Engineer: The target is a DUF2642 domain-containing protein from Bacillus, possibly just one domain of it, and the binder is a nanobody.

Target sequence: MGNFEGRRRLDGLREGDRINVFSGGDQIDGTGVFIRVEDGFLIWVDAAANINVTSLDVISVRRVV

Starting nanobody: QVQLQESGGGLVQAGGSLRLSCAASGSTSSILYIGWYRQAPGKEREFVAAIFSSGVLTYRDSVKGRFTISRDNAKNTVYLQMNSLKPEDTAVYYCAALTYLRGSFSIYWGQGTQVTVSS

Predicted complex (target, then binder):
Amino acid sequence: MGNFEGRRRLDGLREGDRINVFSGGDQIDGTGVFIRVEDGFLIWVDAAANINVTSLDVISVRRVV
Amino acid sequence: QVQLQESGGGLVQAGGSLRLSCAASGSTSSILYIGWYRQAPGKEREFVAAIFSSGVLTYRDSVKGRFTISRDNAKNTVYLQMNSLKPEDTAVYYCAALTYLRGSFSIYWGQGTQVTVSS
């Protein structure tokens, strides 16, 4: 079961959106680029260009405006 | 499996323009996006711009309106047009390709091209 908060609306994210990802209230791995959601995991490329596969159950995602 | 070659860097006066090229070869059908990153001496590498195979474009805020990313699919080449260059844009520019093949993601890097903007 996914945990949905106002800024974790995955249907509001599109490929290429710049995103900040938070765990426990702390931003992790800098501002990244959203790729997609797959099987409950966020696939994204972080600020250092590392590929991240991060469980949605433990994070919040905010699109950079 | 993917090779990237950057070109087009050089020395330019502030306010000038350069166009960088990133030519891709190898297993290019697996590429999800090609992006530009840059690294200045003593600083961390940072995202500049990317173009997805879908056609979606993404820019860091500080370059929006000055830089334009584009591609020529027939040549497997991505371009970064850099206008209104500032000394702060001085860096080695790298292209990187994100690939997805057989359930696995990979990132491939070019060797980089130096951009120097003199004041």

What does the site look like?

Analyst: It is mostly strands, with some adjoining loops. All structures and binding outcomes here are computed, not measured. Numbering runs sequentially along each chain, without an antibody scheme.

The target's Ile35, Ile43, Val45 and Ile51 form a hydrophobic patch, covered by the binder's Tyr33, Leu98, Phe105 and Ile107. Its Glu15, Gly16, Arg18 and Val33 meet the binder's CDR2 loop and nearby framework. Each round mutates the baseline, meaning the best design so far.

Engineer: Is predicted binding lost with phenylalanine in place of Tyr33?

Analyst: No, it's about the same, and the baseline stays. Either ring at this CDR1 position rests against the target's Ile35 and Val45, suggesting that the hydroxyl adds little.

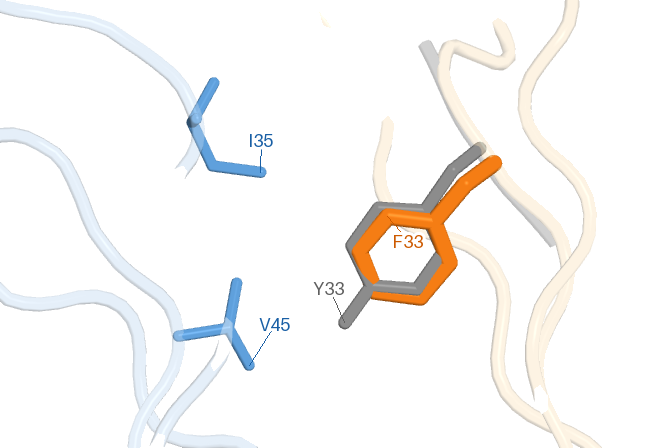
Phenylalanine in place of Tyr33, with the old side chain gray, the new one orange, and target residues Ile35 and Val45 blue. Dashes in these pictures mark polar contacts in a single prediction; a bond that most other predictions lack is treated as absent in the text.

Engineer: How would lysine in place of Phe52 change engagement with the target?

Analyst: It greatly weakens predicted engagement. In CDR2, Phe52 lies against the target's Glu15, Gly16, Val33 and Ile35, whereas the lysine variant cannot be placed reliably. A flexible, charged chain probably substitutes poorly for a broad ring, even with a glutamate nearby.

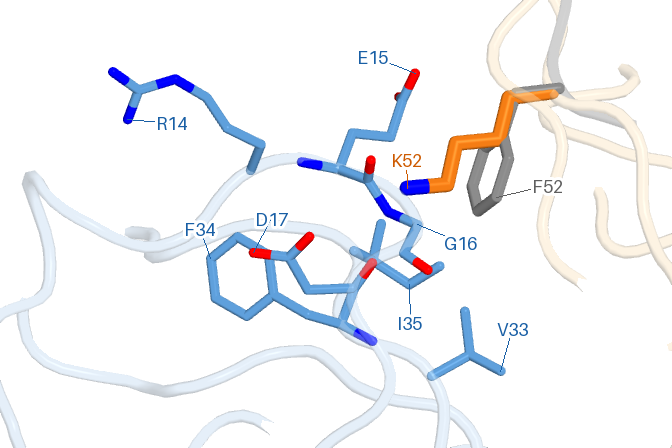
Lysine in place of Phe52, overlaid on the baseline pose, with target Glu15, Gly16, Val33 and Ile35.

Engineer: Does asparagine in place of Thr58 leave affinity intact?

Analyst: No, predicted affinity drops sharply. This CDR2 threonine hydrogen-bonds to the backbone of the target's Gly16 and fits against both Gly16 and Arg18. Asparagine can also form hydrogen bonds, yet gives no dependable pose, so threonine's compact, branched shape may matter.

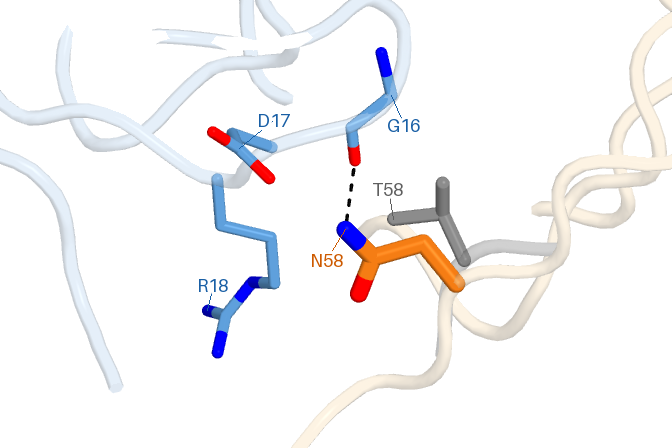
Asparagine in place of Thr58, with target Gly16, Asp17 and Arg18.

Engineer: Tighter or looser binding with phenylalanine in place of Tyr59?

Analyst: Neither, really, as modelled, so the baseline keeps tyrosine. Both residues only graze the target's Arg18 from CDR2, which probably leaves little for the hydroxyl to contribute.

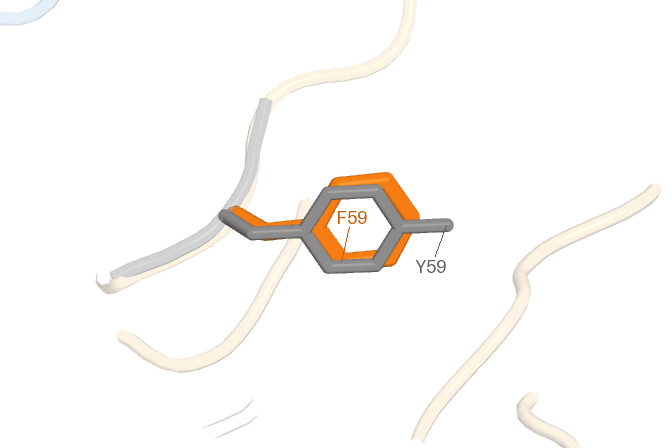
Phenylalanine in place of Tyr59, with no target residue close enough to draw.

Engineer: What is the expected effect of tyrosine in place of Ser106?

Analyst: Essentially no effect on binding is expected, and serine stays. This CDR3 position just brushes the target's Ile51 with either residue, so the added ring finds no substantial contact.

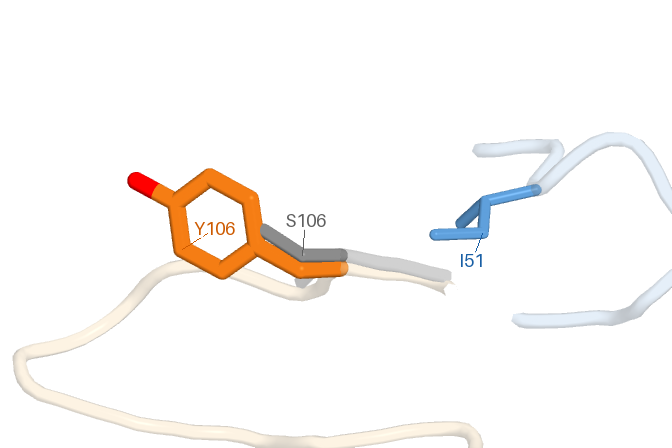
Tyrosine in place of Ser106, with target Ile51.

Engineer: Does the variant with arginine in place of Phe52 lose affinity?

Analyst: Yes, a large loss is predicted. The ring's packing on the target's Glu15, Gly16, Val33 and Ile35 gives way to an uncertain binding arrangement. Together with lysine, this suggests that long, positive side chains suit this partly hydrophobic spot poorly.

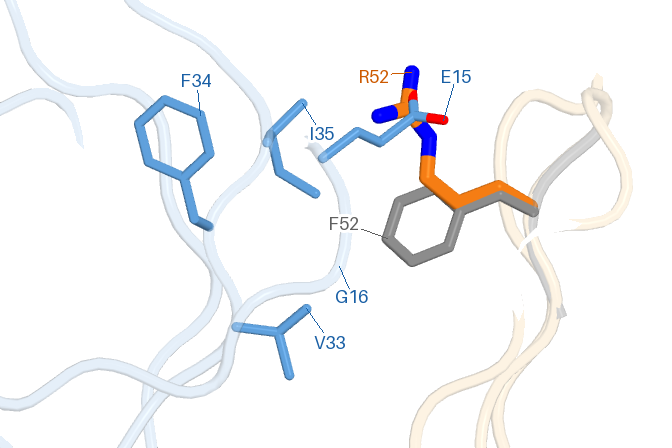
Arginine in place of Phe52, overlaid on the baseline pose, with target Glu15, Gly16, Val33 and Ile35.

Engineer: Is binding lost with tyrosine in place of Phe105?

Analyst: No, predicted binding improves, and this becomes the baseline. The CDR3 ring still sits on the target's Ile43 and Ile51, and now hydrogen-bonds to Arg36. The binder's Tyr100 also gains a hydrogen bond to that arginine. The benefit plausibly comes from adding polar contacts without giving up hydrophobic ones.

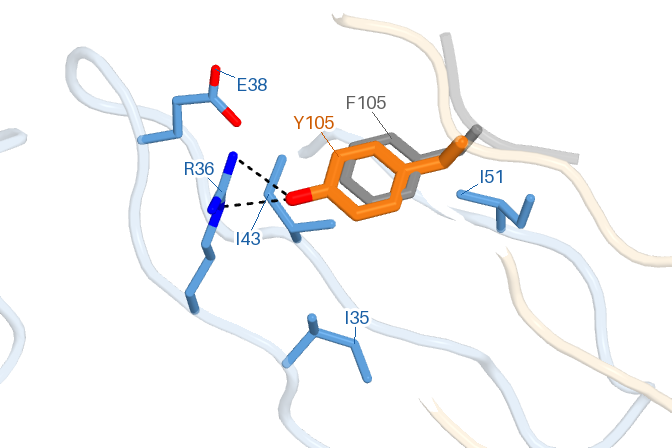
Tyrosine in place of Phe105, with target Arg36, Ile43 and Ile51.

Engineer: How would isoleucine in place of Leu32 change engagement?

Analyst: It strengthens modelled engagement, so Ile32 joins Tyr105 in the baseline. In CDR1, leucine skims the target's Ile35, while isoleucine skims Glu15. Such marginal contacts don't explain the gain.

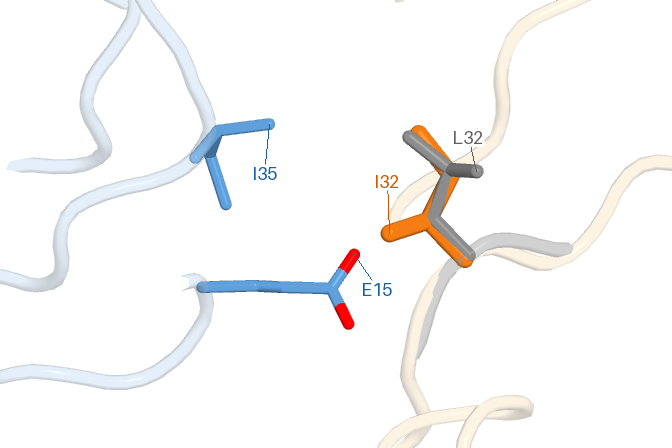
Isoleucine in place of Leu32, with target Glu15 and Ile35.

Engineer: Does valine in place of Ile107 leave affinity intact?

Analyst: No, computed affinity drops. In the current baseline, this CDR3 isoleucine presses against the target's Ala49 and Ile51. Valine, one carbon smaller, hardly reaches them, and the binder's Leu98 loses its contact with the target's Val45. The position appears to need more reach.

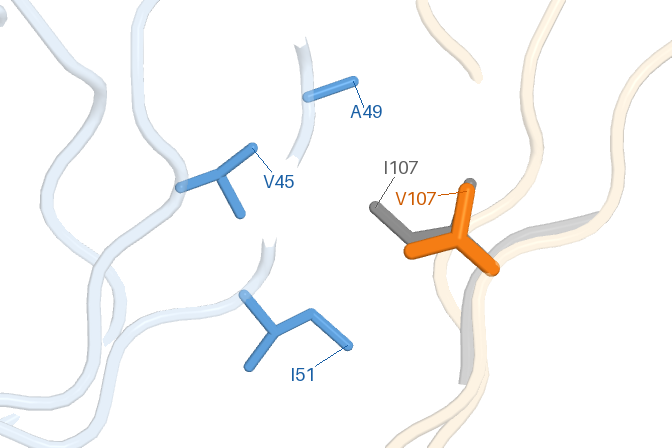
Valine in place of Ile107, with target Val45, Ala49 and Ile51.

Engineer: Tighter or looser with tyrosine in place of Thr58?

Analyst: Much looser, by prediction. Threonine bonds to the target's Gly16 backbone and nestles against Arg18, but no trustworthy pose emerges with tyrosine. Its hydroxyl sits at the far end of a bulky ring, so, as with asparagine, polarity without the matching shape seems insufficient.

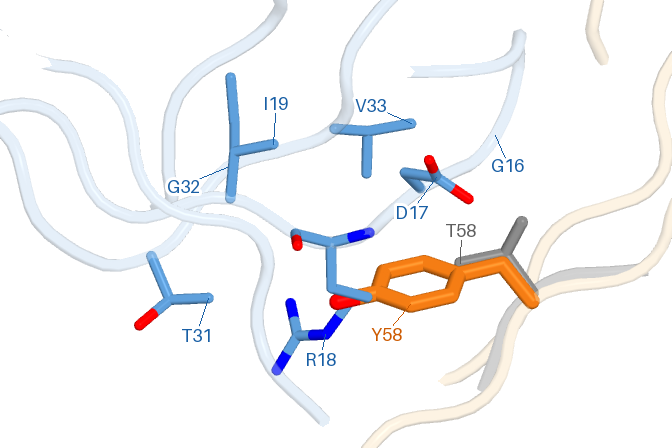
Tyrosine in place of Thr58, overlaid on the baseline pose, with target Gly16, Asp17, Arg18 and Val33.

Engineer: What is the expected effect of arginine in place of Tyr33?

Analyst: It is expected to diminish binding greatly. Tyr33 now rests on the target's Ile35, and the arginine variant has no convincing placement. Putting a charge against that hydrophobic surface is a likely cost, one that phenylalanine avoids.

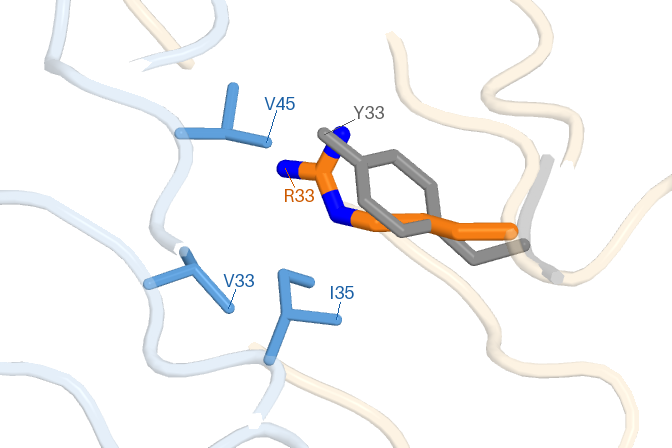
Arginine in place of Tyr33, with target Val33, Ile35 and Val45.

Engineer: Does the variant with methionine in place of Ile107 lose affinity?

Analyst: No, it gains predicted affinity, and Met107 enters the baseline. Contact with the target's Ile51 remains, while packing shifts from Ala49 to Val45. A longer, flexible hydrophobic chain may settle better into this patch, consistent with the shorter valine faring worse.

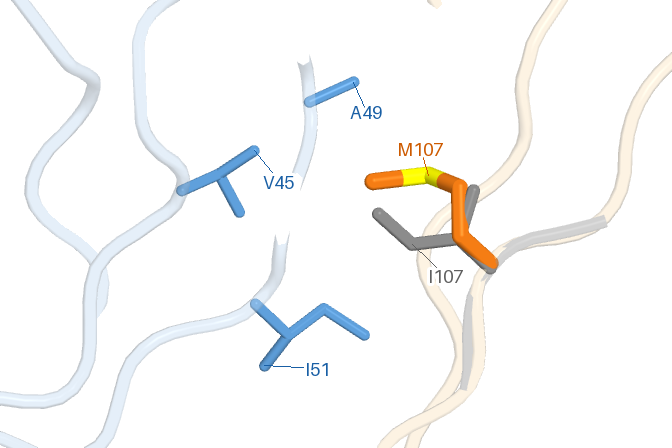
Methionine in place of Ile107, with target Val45, Ala49 and Ile51.

Engineer: Is binding lost with methionine in place of Tyr33?

Analyst: Yes, predicted binding declines. Tyrosine leans on the target's Ile35, whereas methionine makes no lasting contact, and the binder's Leu98 loses its packing against the target's Val45. Since only phenylalanine matches tyrosine among the replacements here, an aromatic ring seems to matter beyond hydrophobicity alone.

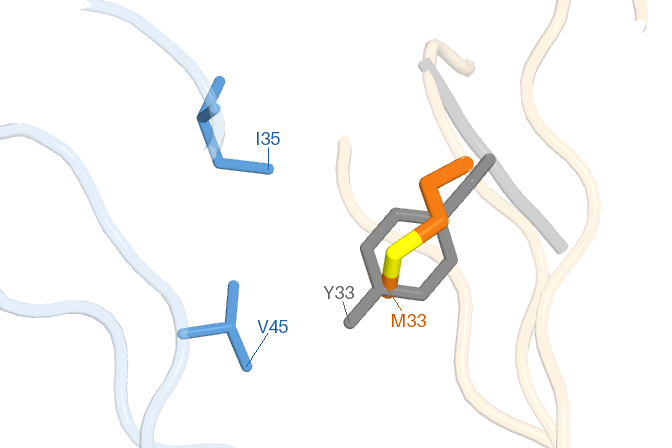
Methionine in place of Tyr33, with target Ile35 and Val45.

Engineer: How would isoleucine in place of Phe52 change engagement?

Analyst: It weakens computed engagement severely. Isoleucine keeps the target's Glu15 and Gly16 but loses Val33 and Ile35. The binder's Thr58 also stops packing against Gly16 and Arg18.

There are apparent compensations: the binder's Tyr33 and Thr58 pick up the target's Val33, Tyr105 hydrogen-bonds to the target's Glu38, and the binder's Arg60 is no longer near the like-charged Arg18. These seem unable to make up for the ring's broad coverage.

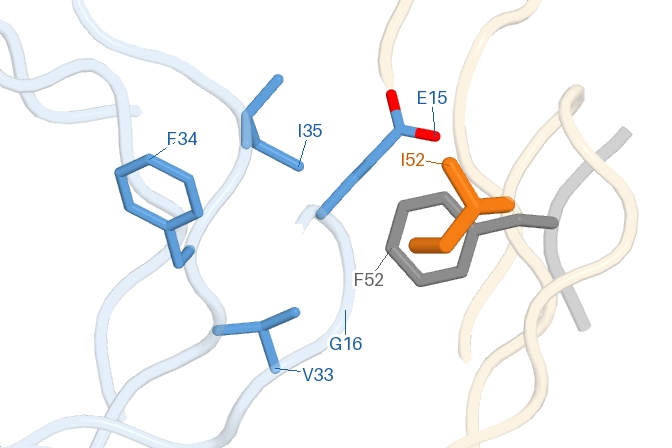
Isoleucine in place of Phe52, with target Glu15, Gly16, Val33 and Ile35.

Engineer: Does glycine in place of Tyr105 leave affinity intact?

Analyst: No, modelled affinity drops. Glycine gives up the hydrogen bond to the target's Arg36 and the packing on Ile43, and scarcely meets Ile51. The binder's Met107 trades Ile51 for Ala49. Its Tyr100 gains contact with Ile43 and a hydrogen bond to the target's Glu38, but apparently cannot replace the missing side chain.

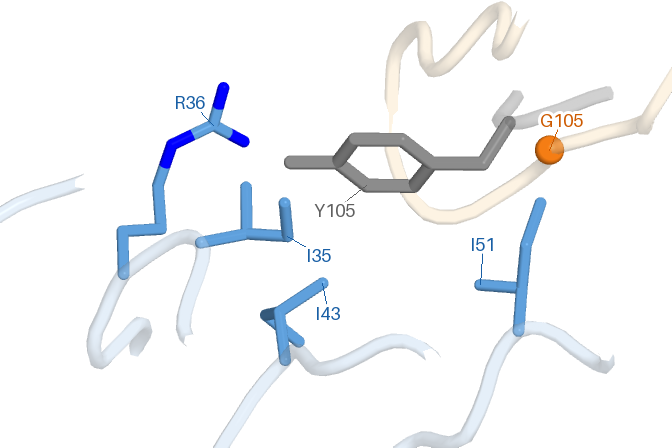
Glycine in place of Tyr105, with target Arg36, Ile43 and Ile51.

Engineer: Tighter or looser with tyrosine in place of Leu98?

Analyst: Far looser, in the prediction. From CDR3, leucine spans the target's Ile35, Val45 and Ile51. Tyrosine keeps the latter two and adds packing and a backbone hydrogen bond at Ala49, but loses Ile35. The binder's Tyr33 also loses Ile35, and its Met107 loses Val45 and Ile51. The larger ring probably displaces its neighbors, costing more than the new bond returns.

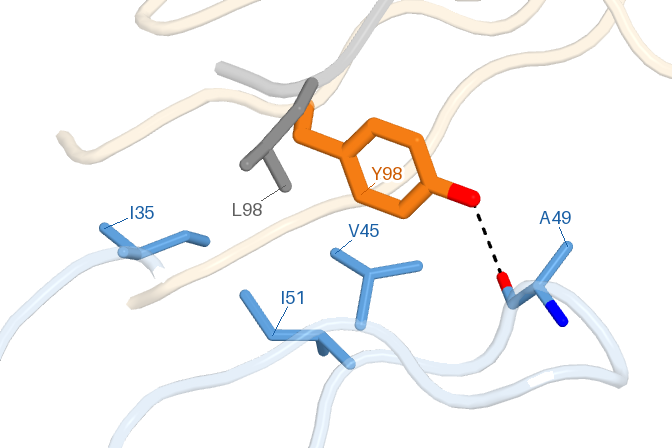
Tyrosine in place of Leu98, with target Ile35, Val45, Ala49 and Ile51.

Engineer: Which design ranks best overall?

Analyst: The one carrying isoleucine in place of Leu32, tyrosine in place of Phe105 and methionine in place of Ile107. Its predicted binding is far better than the starting design's, with moderate confidence in the modelled interface.

Final nanobody: QVQLQESGGGLVQAGGSLRLSCAASGSTSSIIYIGWYRQAPGKEREFVAAIFSSGVLTYRDSVKGRFTISRDNAKNTVYLQMNSLKPEDTAVYYCAALTYLRGSYSMYWGQGTQVTVSS

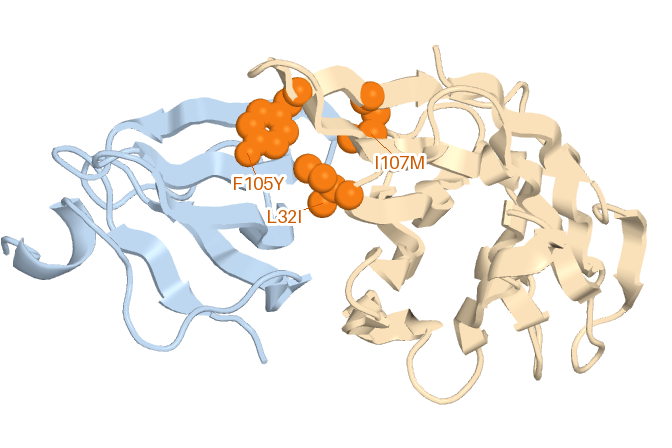
The whole final complex, with the target pale blue, the binder pale orange, and the mutated side chains Ile32, Tyr105 and Met107 as orange spheres.

Engineer: What does this target want from a binder?

Analyst: The predictions favor closely fitted hydrophobic coverage, supported by hydrogen bonds. On the binder, that means an aromatic ring at position 33 over the target's Ile35, leucine at 98 across Ile35, Val45 and Ile51, and a long, flexible hydrophobic chain at 107. Tyrosine at 105 covers the target's Ile43 and Ile51 while reaching Arg36. Isoleucine is preferred to leucine at 32, for unclear reasons.

In CDR2, they favor phenylalanine at 52, spanning the target's Glu15, Gly16, Val33 and Ile35, and threonine at 58 against the Gly16 backbone. The binder's Ser54 and framework residues Tyr37, Arg45, Phe47 and Trp109 also make contacts, though no mutation tests them. Positions 59 and 106 each tolerate the one substitution tried.

The predictions argue against positive charge or loss of the ring at binder positions 33 and 52, larger polar residues at 58, a bulky ring at 98, and trimming the side chain at 105 or 107. An added hydrogen bond appears worthwhile here when the surrounding packing survives.